The surface this nanobody covers is mostly helix, a patch where leucines and aromatic rings lie among polar and charged side chains. It belongs to a tail assembly chaperone from Streptomyces, or possibly one domain of it.

The target: MATFSLDDIRSAADAKYGSTDIQIDDKTTVVLRNPLRLSKTERDELGSLQDKLDGDDALDQADVLADAIRLVAKDKKIAEKLIEQIDGDLALLAQVFSTYSKGTQAGEA

The starting nanobody: QLQLVESGGGLVQAGGSMRLSCAASRNIRFLSTGWHRQAPGKQRELVAKIELEEIDYADSVKGRFTISRDNTKNTVYLQMNSLKVEDTAVYYCAAIGLLTQIEYWGQGTQVTVSS

Predicted structure:
């Protein structure tokens, strides 16, 4: 008979739903959490940011994407370093989320 | 919220061409969009996708199929050339939010390639 503790389930989730890690220098890595590891409130807020990107009224897309980085990052102070290095480059911001999307949606084993 | 409507499917002879369209109800710039297909008795498989400026194809369709999009019309296209009987399937348009990873699927359009 197999009985699993909550800690066993947490360990399996940690292994399966990994983060996207972006190394920004020799000592600094920004950890972007898998969407399934966010709270309900955080997922709802991420949905609002996605809605802004998908809307016809073009807000500053770089600001929306930077806010998404802040939201999903494990450490917001470290995330600000990434955002500062990107310096509003929309192509780089979009590429962060292309990489994030591939790492989280790829039916990866 | 996001609606995807496929069109353009039907019956075509082997060696022929067909163009599928997928109209989205919202801006698709920050969506991973593409086409999947499911033949009878088989698992659904990715055919082609476009994400920002990056395009990927299944090996089985490279050189024959071309995915494109028109962001002003919120529409994704699949041009299918040199069709083979094994391309017969229901073709589904799909989109995934780059931030949320939420998947949206169309209802599918049948493509039948006759010999």
């Amino acid at each position: 008979m197999a009985t699993f503790s909550l800690d066993d389930i947490r360990s399996a989730a940690d292994a399966k739903y990994g983060s996207t890690d972006i190394q920004i220098d020799d000592k600094t890595t920004v950890v972007l959490r898998n969407p399934l590891r966010l709270s309900k409130t955080e997922r709802d807020e991420l949905g609002s940011l996605q809605d802004k990107l998908d809307g016809d009224d073009a807000l500053d897309q770089a600001d929306v994407l930077a806010d998404a980085i802040r939201l999903v990052a494990k450490d917001k102070k470290i995330a600000e370093k990434l955002i500062e290095q990107i310096d509003g480059d929309l192509a780089l911001l979009a590429q962060v989320f292309s990489t994030y999307s591939k790492g989280t949606q790829a039916g990866e084993a | 919220q996001l609606q995807l409507v496929e069109s353009g499917g039907g019956l075509v002879q082997a060696g022929g061409s067909m163009r599928l369209s997928c109209a989205a109800s919202r801006n698709i710039r920050f969506l991973s969009t593409g086409w999947h297909r499911q033949a009878p008795g088989k698992q659904r498989e990715l055919v082609a996708k476009i994400e920002l400026e990056e395009i990927d194809y299944a090996d089985s369709v490279k050189g024959r199929f071309t995915i494109s999009r028109d962001n002003t019309k919120n529409t994704v296209y699949l041009q299918m050339n040199s069709l083979k009987v094994e391309d017969t399937a229901v073709y589904y348009c799909a989109a995934i939010g780059l931030l949320t990873q939420i998947e949206y699927w169309g209802q599918g359009t049948q493509v039948t390639v006759s010999s």

Numbering runs sequentially along each chain, not by an antibody scheme. All structures and binding effects here are computed, not measured, and may be mistaken. Each candidate is built on the best design so far, the baseline.

We begin with G97A in the binder's CDR3 loop, where glycine only grazes target Q50. The variant is predicted to bind about as well, so glycine stays. Alanine rests against Q50, apparently adding too little to matter.

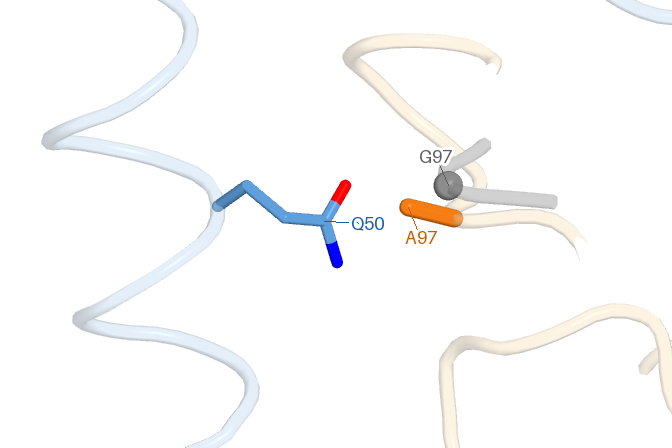
G97A beside target Q50, with the old side chain gray, the new one orange and target residues blue. Only one of the repeated predictions is pictured each time, with dashes for its possible hydrogen bonds; the description keeps to bonds found in a majority of the models.

The next candidate pairs E54R with Q101L. Binder E54, in CDR2, forms a salt bridge with target K102, while Q101, in CDR3, hydrogen-bonds to target S101 and T104. Predicted binding suffers, and neither is kept. Arginine puts a positive charge near K102, and leucine trades the hydrogen bonds for packing against target P35, S101, T104 and Q105. Either could be responsible.

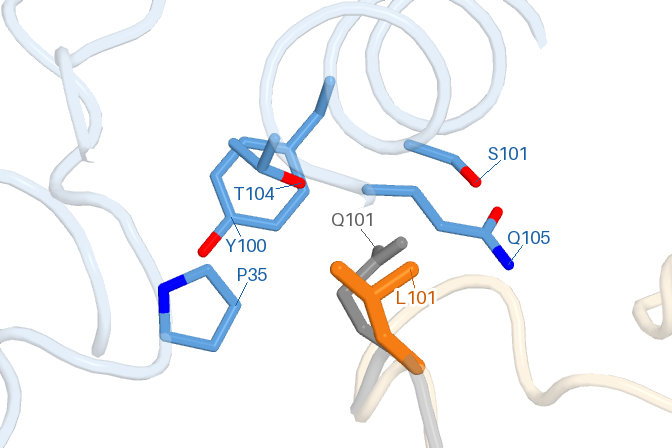
Q101L among target P35, S101, T104 and Q105.

E51L replaces a CDR2 glutamate that hydrogen-bonds to target S98. Carrying it, the binder is expected to bind like the baseline, which stands. Leucine still touches S98, suggesting that the hydrogen bond is worth little.

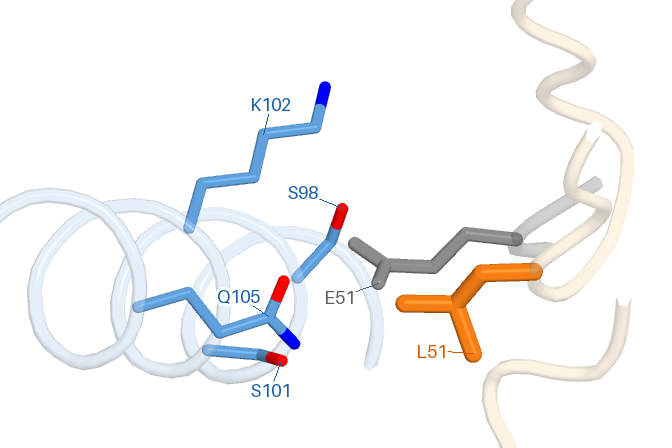
E51L near target S98, S101 and K102.

G97D puts an acid in place of the glycine skimming target Q50. The result is a loss of predicted affinity. Aspartate gains a hydrogen bond to Q50, but backbone hydrogen bonds disappear from binder F30 and L98 to Q50, and from binder N27 to target D54. Making room for it probably shifts both CDR1 and CDR3.

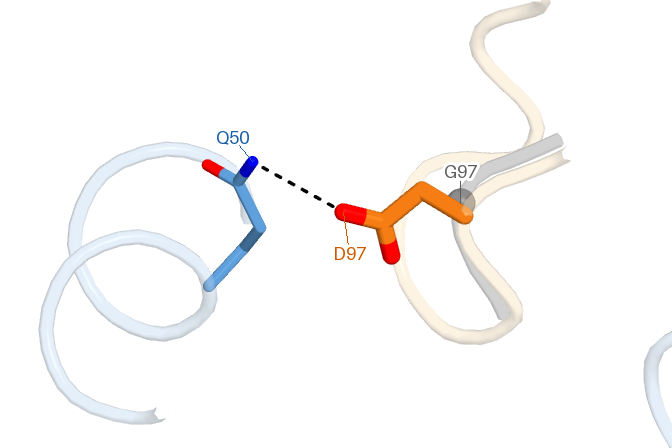
G97D beside target Q50.

In CDR1, R26K swaps an arginine that lies against target D54 and hydrogen-bonds to the backbone of target D51. The variant is modelled to bind about equally well, and arginine stays. Lysine retains only the D54 contact, so that hydrogen bond looks dispensable.

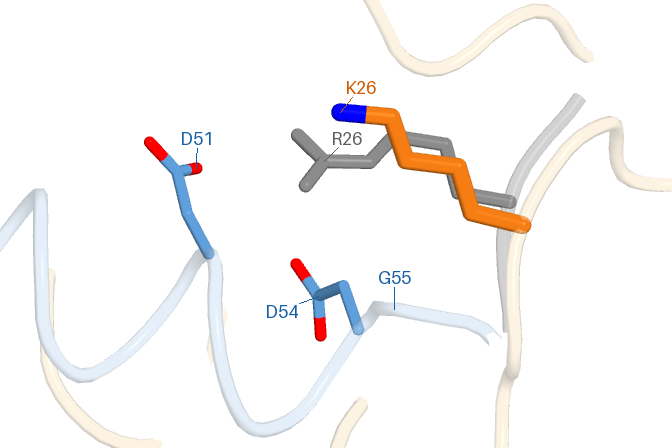
R26K with target D51, D54 and G55.

L99T changes a CDR3 leucine nestled among target L46, L49, Q50, L53, A68 and F97. Here predicted binding suffers badly, and no reliable bound structure emerges. Threonine is presumably too short and polar for this greasy pocket.

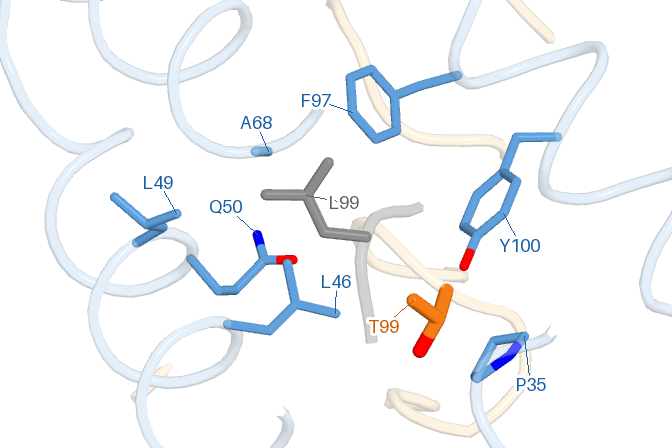
L99T amid target L46, L49, A68 and F97.

L98F and Q101G arrive together in CDR3. Binder L98 touches target F97 and bonds through its backbone to Q50, while Q101 bonds to target S101 and T104. With both mutations, the binder is predicted to bind better, and this becomes the baseline. F98 keeps the backbone bond and spreads across target F97, S98 and S101, while G101 makes no lasting contact. Binder F30 and L52 also gain contacts with target A94 and S98, respectively, and E51 loses its bond to S98. The broader ring plausibly helps, though this pair cannot apportion the credit.

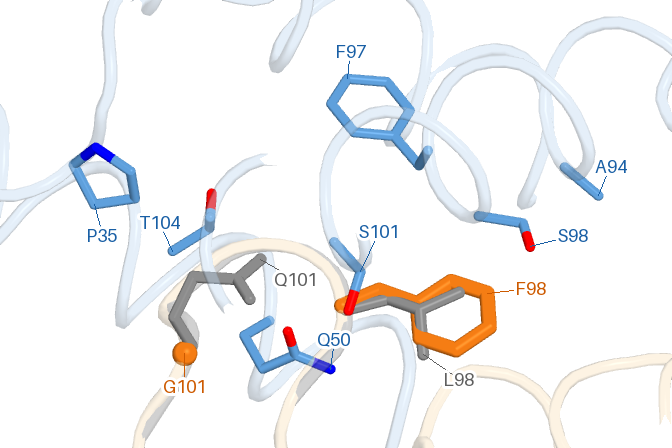
L98F and Q101G with target F97, S98, S101 and T104.

L99W enlarges the binder's pocket leucine, and the accompanying E103D shortens a CDR3 acid near target E108, another acid. Predicted affinity falls sharply, with no trustworthy placement on the target. Tryptophan may overfill the pocket, although E103D could contribute.

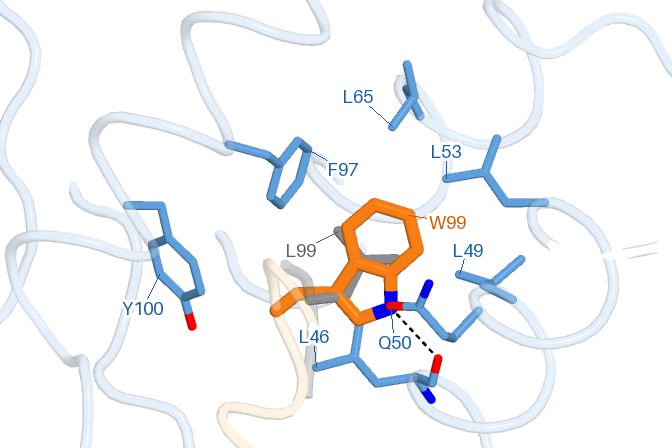
L99W amid target L46, L49, L53 and F97.

L52I and F98N alter a CDR2 leucine lying on target A94 and S98, and the ring spanning target F97, S98 and S101. This variant is expected to bind far worse, and its position is uncertain. Trading the ring for a small amide is a likely cause, but isoleucine's branching may matter too.

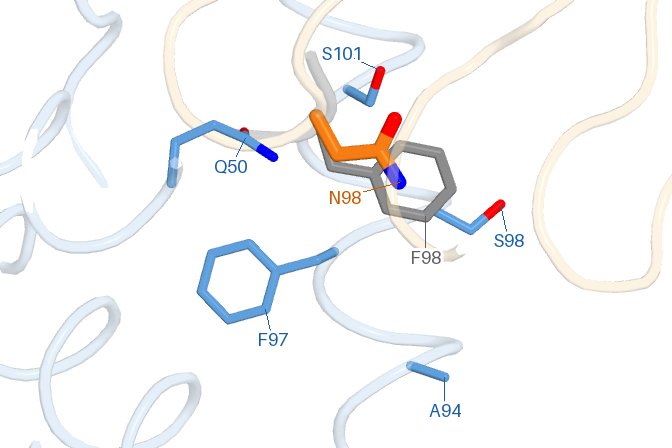
F98N near target F97, S98 and S101.

L99F, on its own, replaces the leucine held between target L46, L53, F97 and their neighbours. Computed binding deteriorates severely, leaving no dependable complex to inspect. Since phenylalanine is also hydrophobic, the pocket seems to select for size and shape as well.

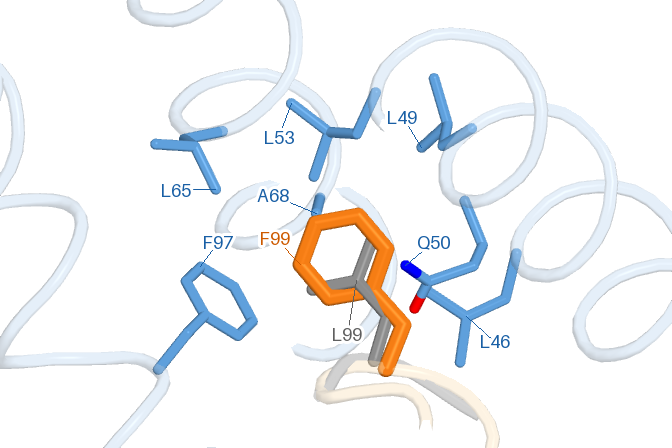
L99F amid target L46, L53, L65 and F97.

F30A removes a CDR1 ring that covers target L53, Q61, L65 and A94, while G97D again replaces the glycine by target Q50 and S101. Carrying both, the binder is predicted to bind far worse, with no convincing bound arrangement. Lost hydrophobic cover may compound the earlier G97D penalty, but F30A is not tested alone.

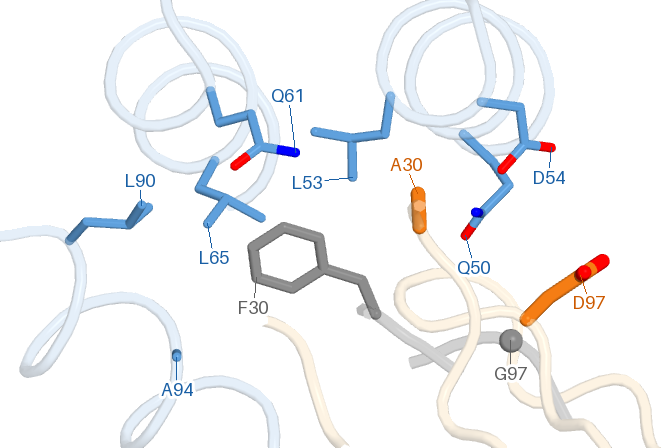
F30A and G97D with target Q50, L53, Q61 and L65.

F98T exchanges just the binder ring lying across target F97, S98 and S101. The predicted affinity loss is large. Threonine preserves the backbone bond to target Q50 but none of that packing, which points to the side chain's importance.

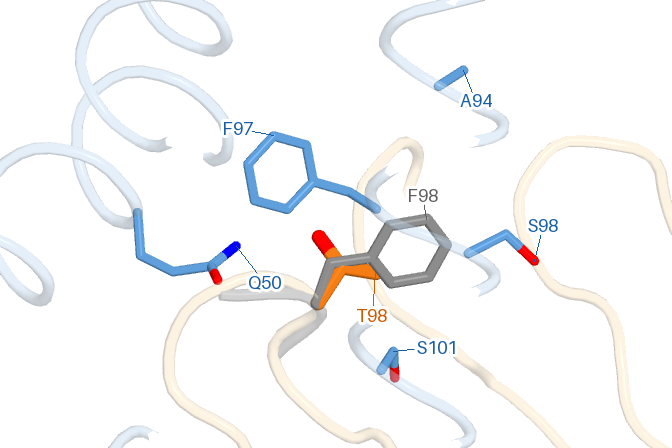
F98T with target Q50, F97, S98 and S101.

S32F in CDR1 and K49N in CDR2 change two residues that merely brush target Q105. The variant is modelled to bind worse. N49 has no stable contact, while F32 settles on target S98 and S101. Binder F98 loses its contact with S98, and F30 with target A94. The new ring may compete with F98, and a salt bridge gained between binder E51 and target K102 does not make up the difference.

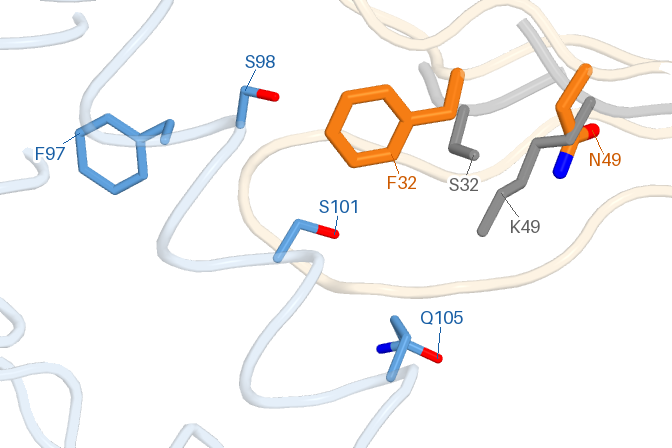
S32F and K49N near target S98, S101 and Q105.

E51D shortens the CDR2 glutamate, which in this baseline touches target S98 and K102 and hydrogen-bonds to S101. Predicted binding improves, and D51 joins F98 and G101 in the baseline. Aspartate scarcely reaches S98 or K102, so the contacts do not explain the gain.

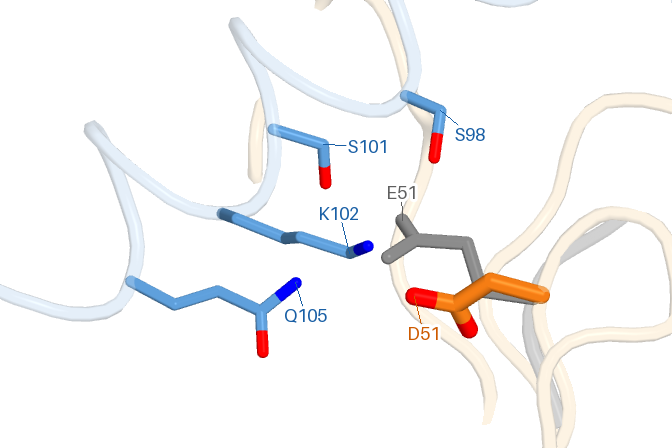
E51D near target S98, S101 and K102.

F98L restores the original leucine in place of the ring on target F97, S98 and S101. With it, the binder is expected to bind worse, so phenylalanine stays. Leucine keeps the backbone bond to target Q50 but packs only against S101. This single change supports the idea that the ring's wider reach is useful.

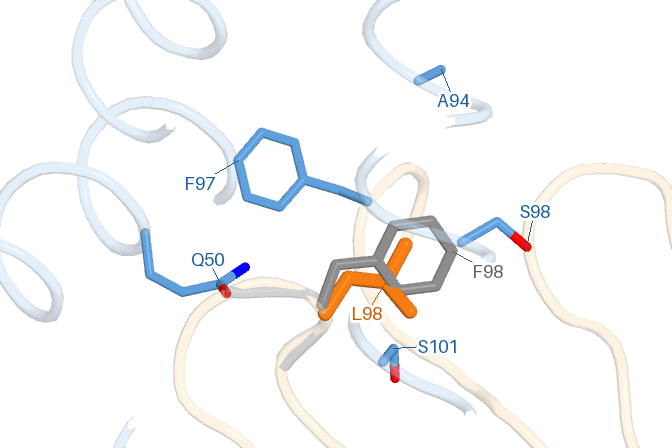
F98L with target Q50, F97, S98 and S101.

G101L adds a side chain where the binder's glycine hardly meets target T104. Predicted affinity drops steeply, and glycine is retained. Leucine reaches target P35, L36, T104 and E108, so lost packing is no explanation. Perhaps CDR3 needs the space or backbone freedom that glycine allows.

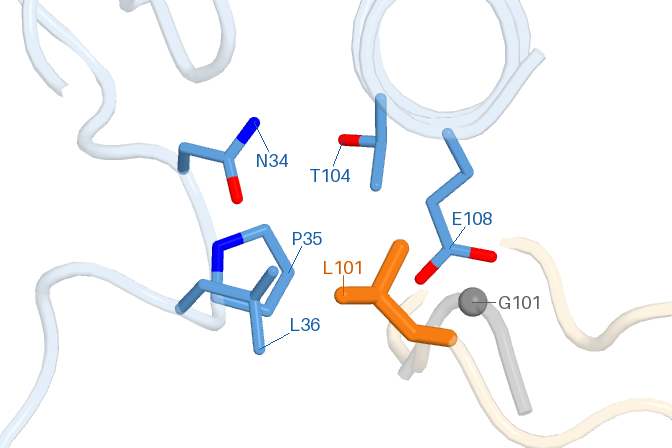
G101L among target P35, L36, T104 and E108.

The best design overall carries E51D, L98F and Q101G. It is predicted to bind far better than the starting nanobody, with a confidently modelled interface.

Its sequence: QLQLVESGGGLVQAGGSMRLSCAASRNIRFLSTGWHRQAPGKQRELVAKIDLEEIDYADSVKGRFTISRDNTKNTVYLQMNSLKVEDTAVYYCAAIGFLTGIEYWGQGTQVTVSS

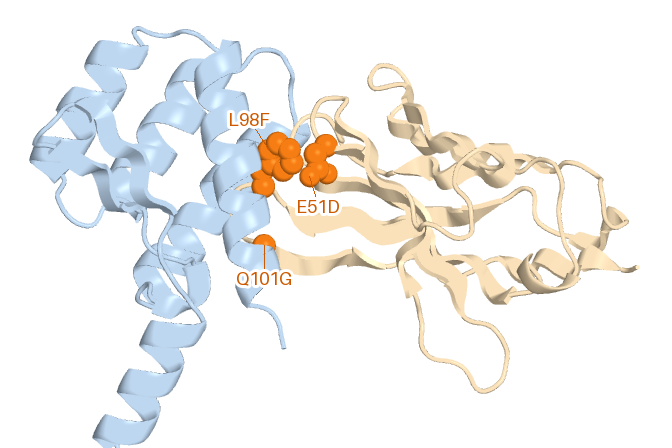
The final complex, with the target pale blue, the binder pale orange and side chains that differ from the start as orange spheres.

For this target, the predictions favor closely fitted hydrophobic side chains around backbone hydrogen bonds to target Q50. In the binder, that means leucine at 99, in the pocket lined by target L46, L49, L53, A68 and F97, and phenylalanine at 98, along the helix beside it. Binder F30 and the salt bridge from E54 to target K102 look worth keeping, though neither is changed alone.

Around that core, the predictions favor small residues: aspartate at binder position 51, glycine or alanine at 97, and glycine at 101. They argue against aromatics or threonine at 99, small polar residues at 98, aspartate at 97 and leucine at 101, even though the last two add contacts of their own.